Side-chain replacements in a minibinder against a Weeksellaceae nitroreductase

The surface that this 77-residue minibinder covers on its target, a nitroreductase / dihydropteridine reductase from Weeksellaceae, combines exposed backbone, loops rich in lysine and arginine, and an aromatic patch formed by a tyrosine and a phenylalanine. A long binder loop follows the backbone and the basic residues, while the binder's second helix covers the patch. All structures and binding effects here are model predictions, and experiments might show otherwise.

Target sequence: MNFLEQMKKRYTVKKYNPQGKISEEQVAELKEILNLSPSSINSQPWNFIFINKPELKEQLAEASYFNKGKVLDSSHLIVFQVLRNPKDFEKQIEENLPEGSVNYYRSMVKPNGEDAVRAWMGHQVYLSLGVLLSACAAMGIDSTPMEGIETEKYDDILENSSYKTLFAVAIGKRDENDSNHPEITPKRRLKSEMVVLEP

Starting binder sequence: MRRELTDEDLDIIAREIDNFINSVKNPGAPSPYYDPDSIERPGSETPSPNMSEEELEEYIKAFLRWLKDLIRRLLRR

Here is the predicted structure of the unmutated complex.
């Protein structure tokens, strides 16, 4: 099956089969794929936490609004985080990136103010989300990106104060009766004539 | 100092309540607010028509937590 067909088949799963587990090999592969995500100036302001322990999933599920079931029944939860402090971010890029990249940040990003810097760093983490969802589709892994979580409670539970949680992704195997399947709820595309050019 | 809720804020809250009520009244109906390519938001979704009473109670609790947090966020803007 080619990648286009894999992307047609993937969707945001709403109900997981709690018996459907992702192998340790597949998880290790996903970790490597995420670390290969591109970012503006290769800034990599992210952190990824892979969670499969039932006790921790139960705690995070209580902080997940309508997404509680997906957190509990998925094979793994992946928490996507961004560096909380722009000063720590600037130190990270000064220590690891070429001078030209650091100068780009200082001249083109930093002057826009701290809120703009935080947004820009968050954009990089959302880019890694696209990489993860695509990789899951290619590997036959079902996935659910979730902004509907209590991110401050996630941060308290995870005790990783250098980072701020932005969103999470449940991964696993869909329940066959999931109502969000594209055959039941068709994929919606806007402005399709702008995406497809006829010869 | 906390800002007060505007009429626009109240409209947002009212719409979330209406959507939730409709989702409970019409379980299993295709949701007009979700599609297979959306990122899951904290807002309303359509519960399963076969949802047990316990599952429905958890669904209601999730909505109430979301609504409370939505109001807090609107008050902080």

Each candidate is compared with the baseline, the best design so far. Target residues are always identified as such, and all others belong to the binder.

1. With lysine in place of Arg65, predicted affinity is essentially unchanged, and the starting design remains the baseline. The arginine, in the second helix, forms a salt bridge with target Glu150 and hydrogen-bonds to the backbone of target Glu62. Lysine preserves the charge, which may suffice, although its contacts are uncertain.

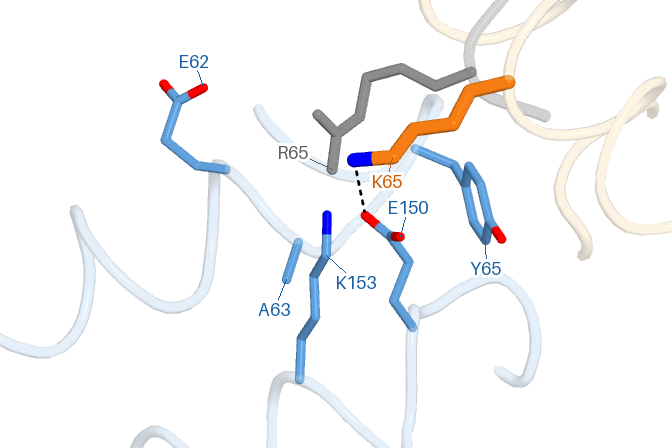
Lysine in place of Arg65 near target Glu62, Tyr65 and Glu150, with the old side chain gray, the new one orange and target residues blue. Throughout, dashed lines are the polar contacts of just the one model drawn; the description keeps to bonds found in a majority of the models.

2. Aspartate in place of Pro36 and asparagine in place of Asp69 make the modelled interface deteriorate. Pro36, in the loop, rests against target Pro182 and Thr185 through Lys187, while the helical Asp69 hydrogen-bonds to target Tyr65. Neither new residue is reliably placed, but a charge may suit the proline's niche poorly.

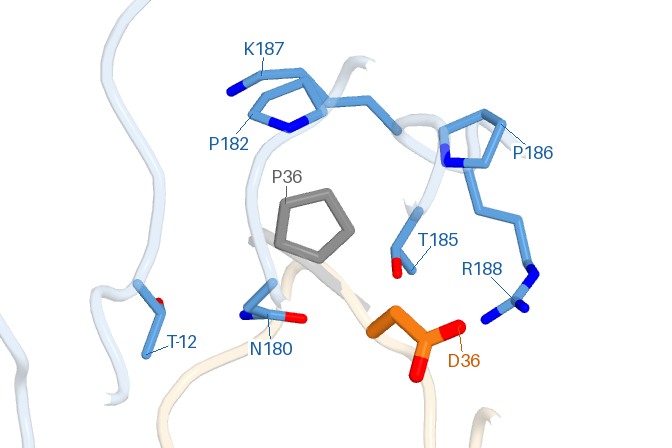
Aspartate in place of Pro36, overlaid on the earlier pose near target Thr12, Pro182 and Pro186.

3. Glycine in place of Arg41 increases predicted affinity and is carried forward. The arginine only grazes target Asn67 and Gly148, whereas the glycine backbone hydrogen-bonds to that asparagine, perhaps because greater flexibility lets the loop settle. Elsewhere, Arg73 gains a hydrogen bond to target Tyr65, and Asp35 loses its salt bridge with target Arg188.

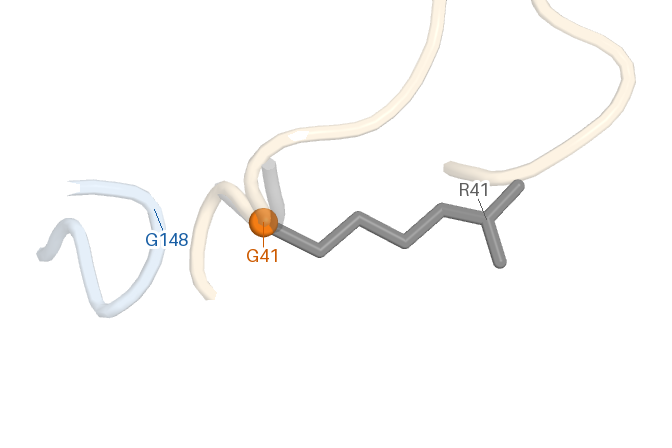
Glycine in place of Arg41 beside target Gly148.

4. A candidate with tyrosine in place of Pro36 and leucine in place of Asp69 is expected to be a weaker binder. Leucine removes a negative charge near target Glu150, but any relief may be outweighed by losing the compact, rigid proline. The new geometry is too uncertain to separate these effects.

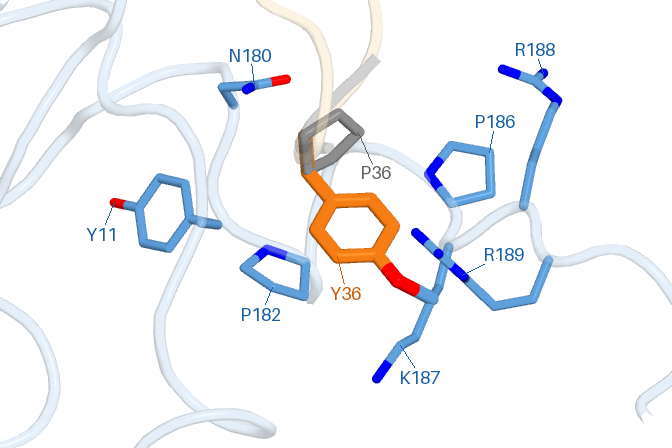
Tyrosine in place of Pro36 near target Tyr11, Pro182 and Pro186.

5. Predicted affinity decreases with asparagine in place of Asp35 and arginine in place of Tyr59. Asp35 makes only marginal contact in this baseline, while Tyr59, in the second helix, lies against target Phe66. Loss of that aromatic pairing is a plausible cause, though neither new side chain can be located with confidence.

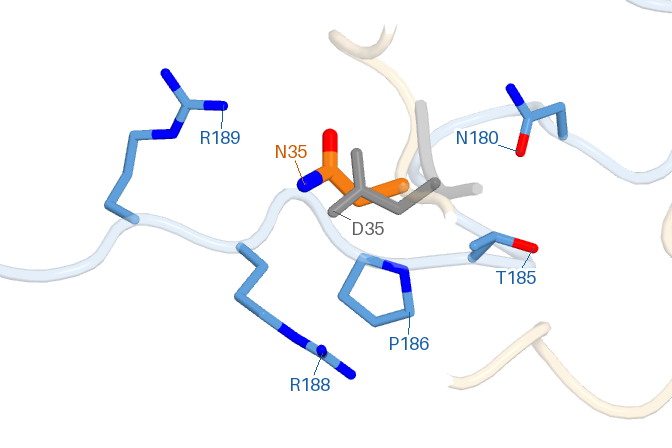
Asparagine in place of Asp35 near target Asn180, Thr185 and Arg188.

6. With lysine in place of Asp37 and glycine in place of Asp69, the modelled interface deteriorates sharply. Asp37 forms salt bridges from the loop to target Lys187 and Arg189, and Asp69 touches target Tyr65. The new contacts are unresolved, but lysine could repel the basic pair, and glycine could loosen the helix.

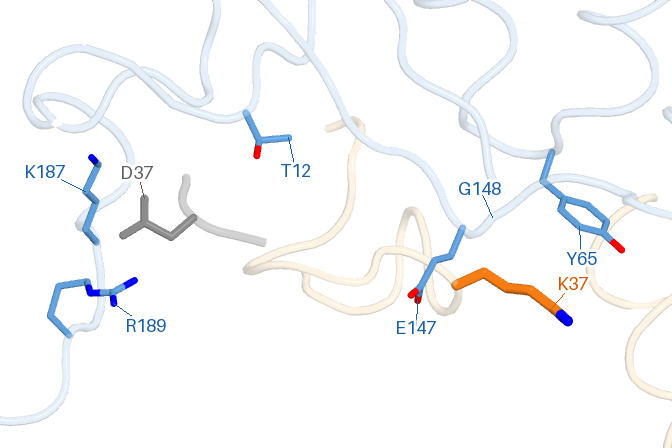
Lysine in place of Asp37, overlaid on the earlier pose near target Lys187 and Arg189.

7. Phenylalanine in place of Pro36 and tyrosine in place of Glu40 decrease predicted affinity. Both original residues hold the loop to the target backbone, and Glu40 also pairs with target Lys14 and Lys70. Aromatic rings may be too bulky for these close approaches, although no dependable arrangement emerges for either.

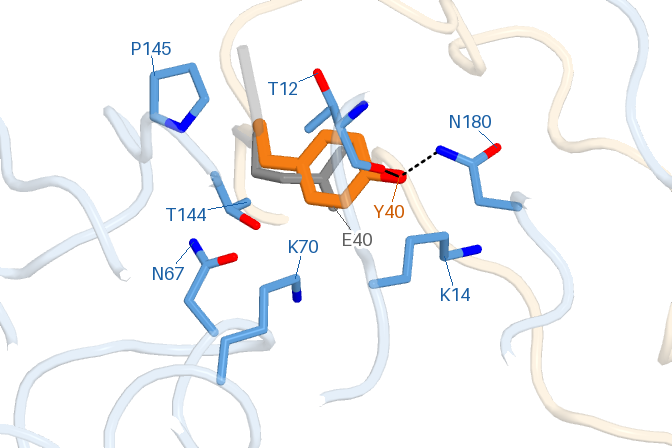
Tyrosine in place of Glu40 near target Lys14, Lys70 and Pro145.

8. The modelled interface improves with aspartate in place of Tyr34 and alanine in place of Ser38, and both enter the baseline. Whereas tyrosine merely brushes target Lys14, Asp34 forms a salt bridge with it and hydrogen-bonds to target Ser179 and, through its backbone, target Arg188. Ala38 keeps the backbone hydrogen bond to target Thr12. Asp35 regains its salt bridge, while Glu45 loses one with target Lys14 and Arg73 loses its hydrogen bond. An acid plausibly suits these basic surroundings, but neither replacement is tested alone.

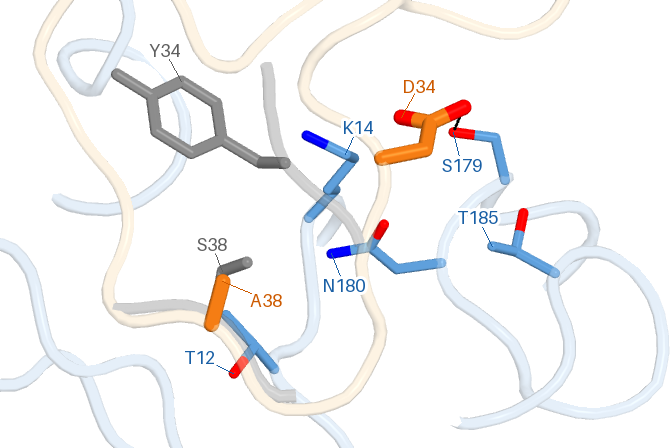
Aspartate in place of Tyr34 and alanine in place of Ser38 near target Thr12, Lys14 and Ser179.

9. Glycine in place of Asp34, together with tyrosine in place of Trp66, is expected to give a weaker binder. Gly34 retains the backbone bond to target Arg188 but gives up the contacts with target Lys14, Ser179 and Thr185. That loss may explain the decline, although the smaller Tyr66, which still meets target Tyr65, could contribute.

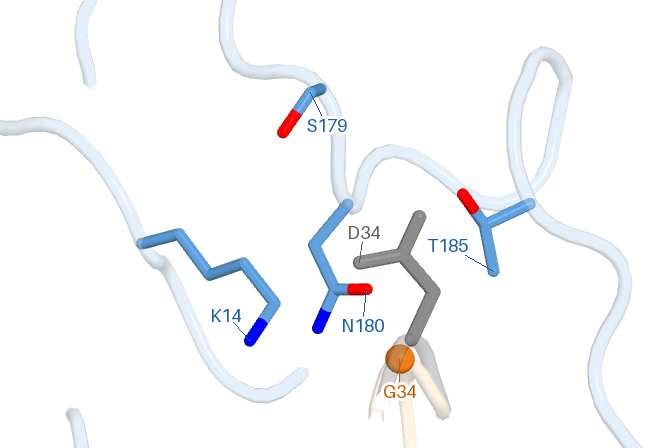
Glycine in place of Asp34 near target Lys14, Ser179 and Thr185.

10. Aspartate in place of Glu45 leaves predicted affinity about level and is not retained. This loop position exchanges contact with target Phe66 for salt bridges with target Lys14 and Lys70, so the gain and loss may roughly cancel.

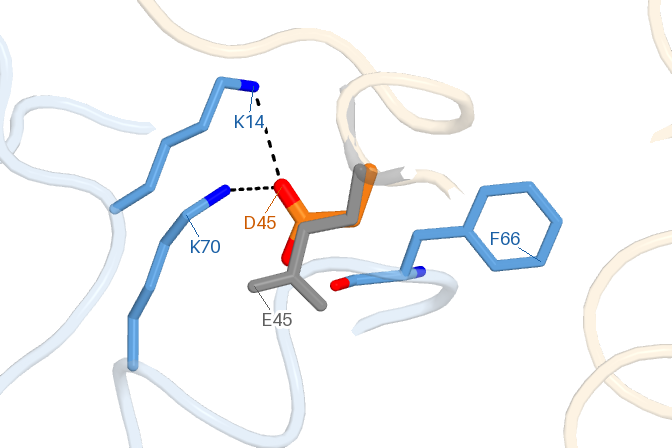
Aspartate in place of Glu45 near target Lys14, Phe66 and Lys70.

11. With valine in place of Glu40 and leucine in place of Ser44, predicted affinity increases, giving a new baseline. Val40 forfeits salt bridges with target Lys14 and Lys70, yet sits against target Lys14 and Met146 and keeps the backbone hydrogen bonds to target Pro145, Glu147 and Gly148. Leu44 trades serine's hydrogen bonds for contact with target Phe66. Nearby, Glu45 pairs with target Lys14 again, and Pro42 loses a backbone bond to target Phe66. Burial of nonpolar surface may more than repay the lost polar contacts.

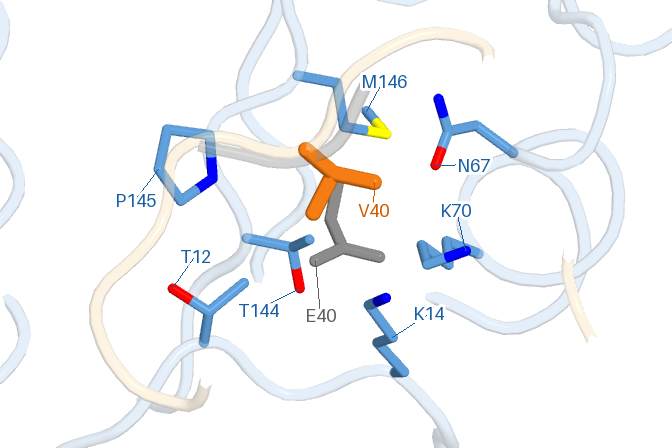
Valine in place of Glu40 near target Lys14, Pro145 and Met146.

12. Aspartate in place of Ile39, tryptophan in place of Leu44 and tyrosine in place of Arg65 are expected to yield a much weaker binder. In the baseline, Ile39 lies along target Pro145, Met146 and Glu147, Leu44 meets target Phe66, and Arg65 pairs with target Glu150. None of the new residues is placed reliably, so the cost of burying an acid beside target Glu147 is only one possible explanation.

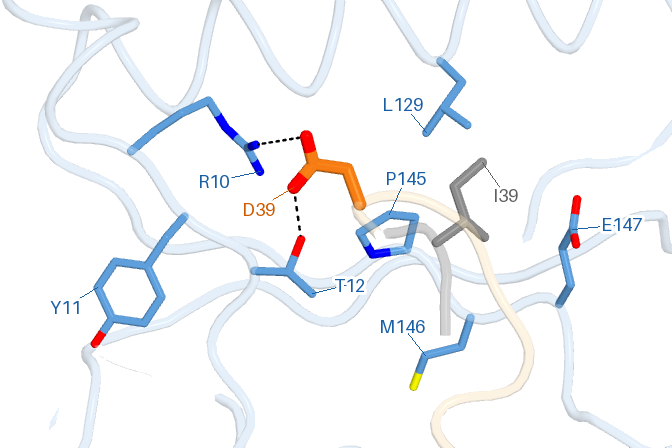
Aspartate in place of Ile39 near target Pro145, Met146 and Glu147.

13. Combining aspartate in place of Glu45 with serine in place of Thr46 improves the modelled interface, and both are kept. Asp45 preserves the salt bridges with target Lys14 and Lys70 but sheds glutamate's packing. Ser46 just reaches target Ser179, whereas threonine has no persistent contact. These contacts do not explain the gain, and aspartate alone is neutral on an earlier baseline.

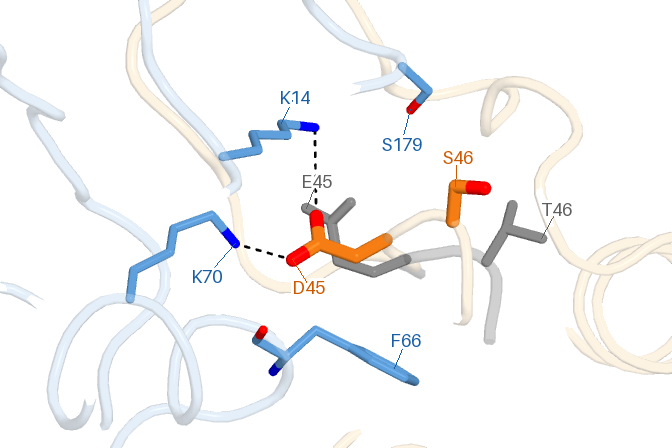
Aspartate in place of Glu45 and serine in place of Thr46 near target Lys14, Lys70 and Ser179.

14. Predicted affinity decreases steeply with arginine in place of Pro36 and glutamine in place of Val40. Both keep their backbone hydrogen bonds, and they add bonds to target Lys8 and Lys14, respectively. However, Arg36 brings positive charge close to target Lys187, and Asp34 loses its hydrogen bond to target Ser179 and some packing. Repulsion and a less rigid loop may outweigh the additions.

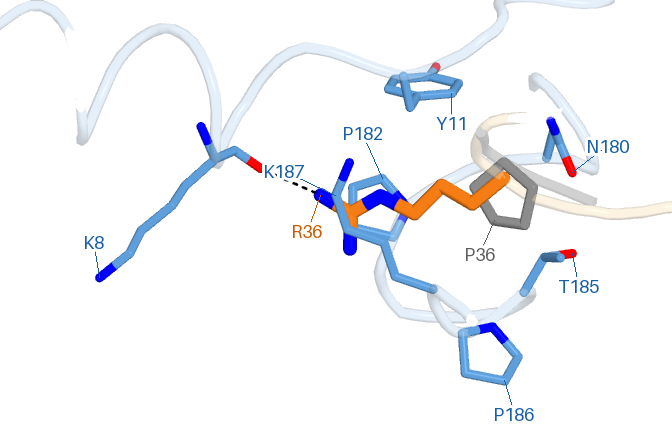
Arginine in place of Pro36 near target Lys8, Tyr11 and Lys187.

15. A candidate with tyrosine in place of Asn19, valine in place of Ala62 and lysine in place of Arg65 is expected to be a stronger binder and becomes the baseline. Val62 reaches target Tyr65 as well as target Phe66. Lys65 exchanges arginine's bond to target Glu62 for contact with target Tyr65 and a salt bridge with target Glu150. Position 19, in the first helix, has no lasting target contact before or after. Fuller coverage of the aromatic patch may be responsible, though the individual contributions are unknown.

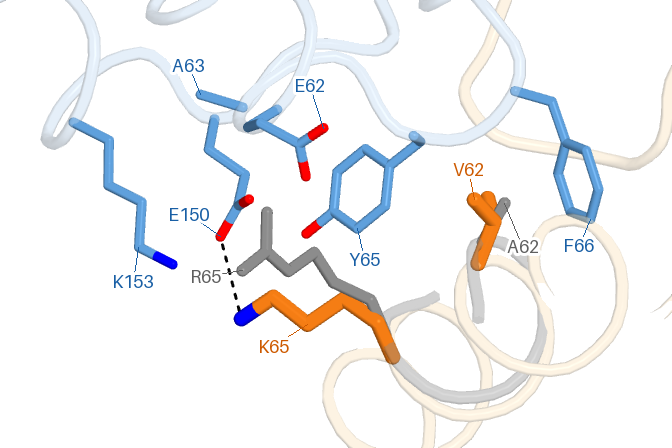
Lysine in place of Arg65 and valine in place of Ala62 near target Tyr65, Phe66 and Glu150.

16. With serine in place of Ala38, serine in place of Leu44 and proline in place of Asp45, the modelled interface deteriorates markedly. Ser38 keeps the backbone bond to target Thr12, and Ser44 leaves target Phe66 for a hydrogen bond to target Lys14. Pro45 still touches the phenylalanine but cannot pair with target Lys14 and Lys70. Losing nonpolar contact and charge pairing together probably contributes.

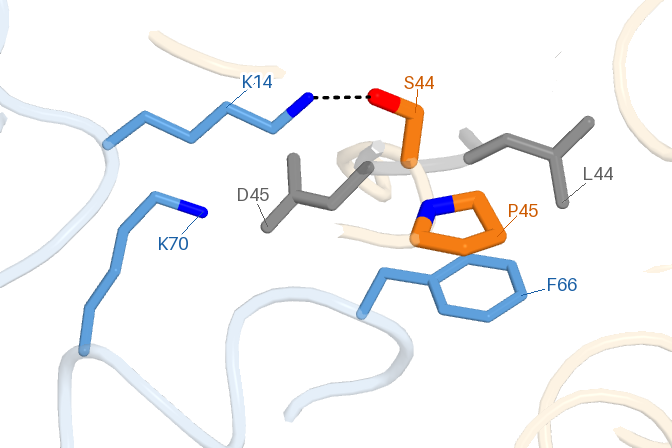
Proline in place of Asp45 and serine in place of Leu44 near target Lys14, Phe66 and Lys70.

17. Histidine in place of Pro30 and glutamine in place of Asp45 greatly decrease predicted affinity. Loop position 30 shifts from target Ser179 to target Ile184 and Thr185, and Asp34 loses some packing. Gln45 hydrogen-bonds to target Asn67 and Lys70 but forms no salt bridges. A neutral amide may serve poorly between lysines, although rearrangement around His30 could also matter.

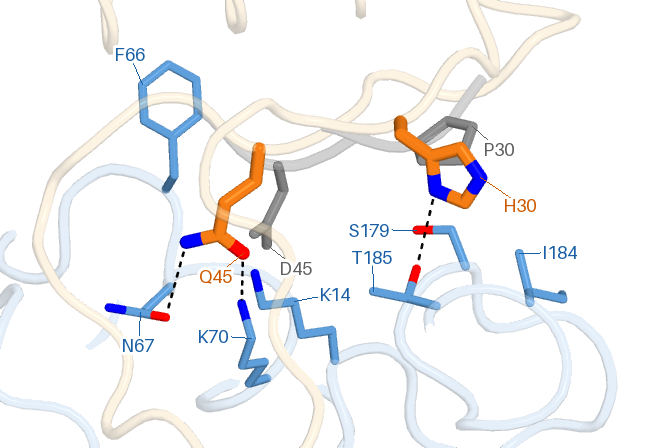
Glutamine in place of Asp45 and histidine in place of Pro30 near target Lys14, Lys70, Ile184 and Thr185.

Candidate 15 is the best design overall. It is expected to be a much stronger binder than the start, and its interface is predicted with confidence. It carries Tyr19, Asp34, Ala38, Val40, Gly41, Leu44, Asp45, Ser46, Val62 and Lys65.

Final binder sequence: MRRELTDEDLDIIAREIDYFINSVKNPGAPSPYDDPDAIVGPGLDSPSPNMSEEELEEYIKVFLKWLKDLIRRLLRR

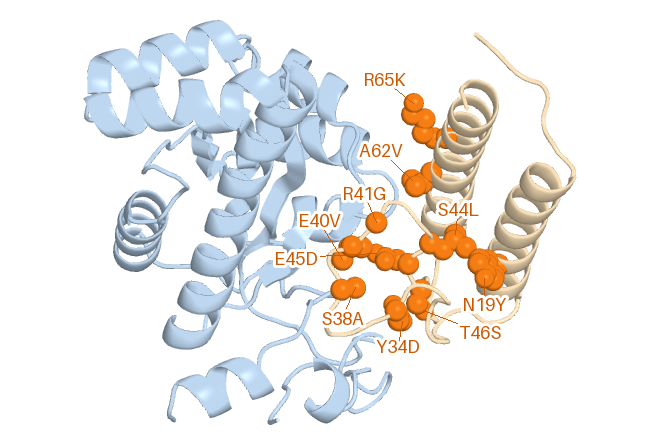
The final complex, with the target pale blue, the binder pale orange and side chains that differ from the start as orange spheres.

For this target, the predictions favor a loop held by backbone hydrogen bonds and built from compact residues: proline at 36 against target Thr12, valine at 40 along target Pro145 through Gly148, and glycine at 41, with a nonpolar isoleucine alongside at 39. They favor acids at 34, 37 and 45, facing target Lys14, Lys70, Lys187 and Arg189. Target Tyr65 and Phe66 are covered by nonpolar or aromatic side chains at 42, 44, 59, 62, 63 and 66, and a basic residue at 65 complements target Glu150.

The predictions disfavor candidates that put bulk or charge at 36, an acid at 39 or arginine at 59, or that remove the acids at 34, 37 or 45. Each of these cautions comes from replacements made in combination and is therefore an inference about the individual position.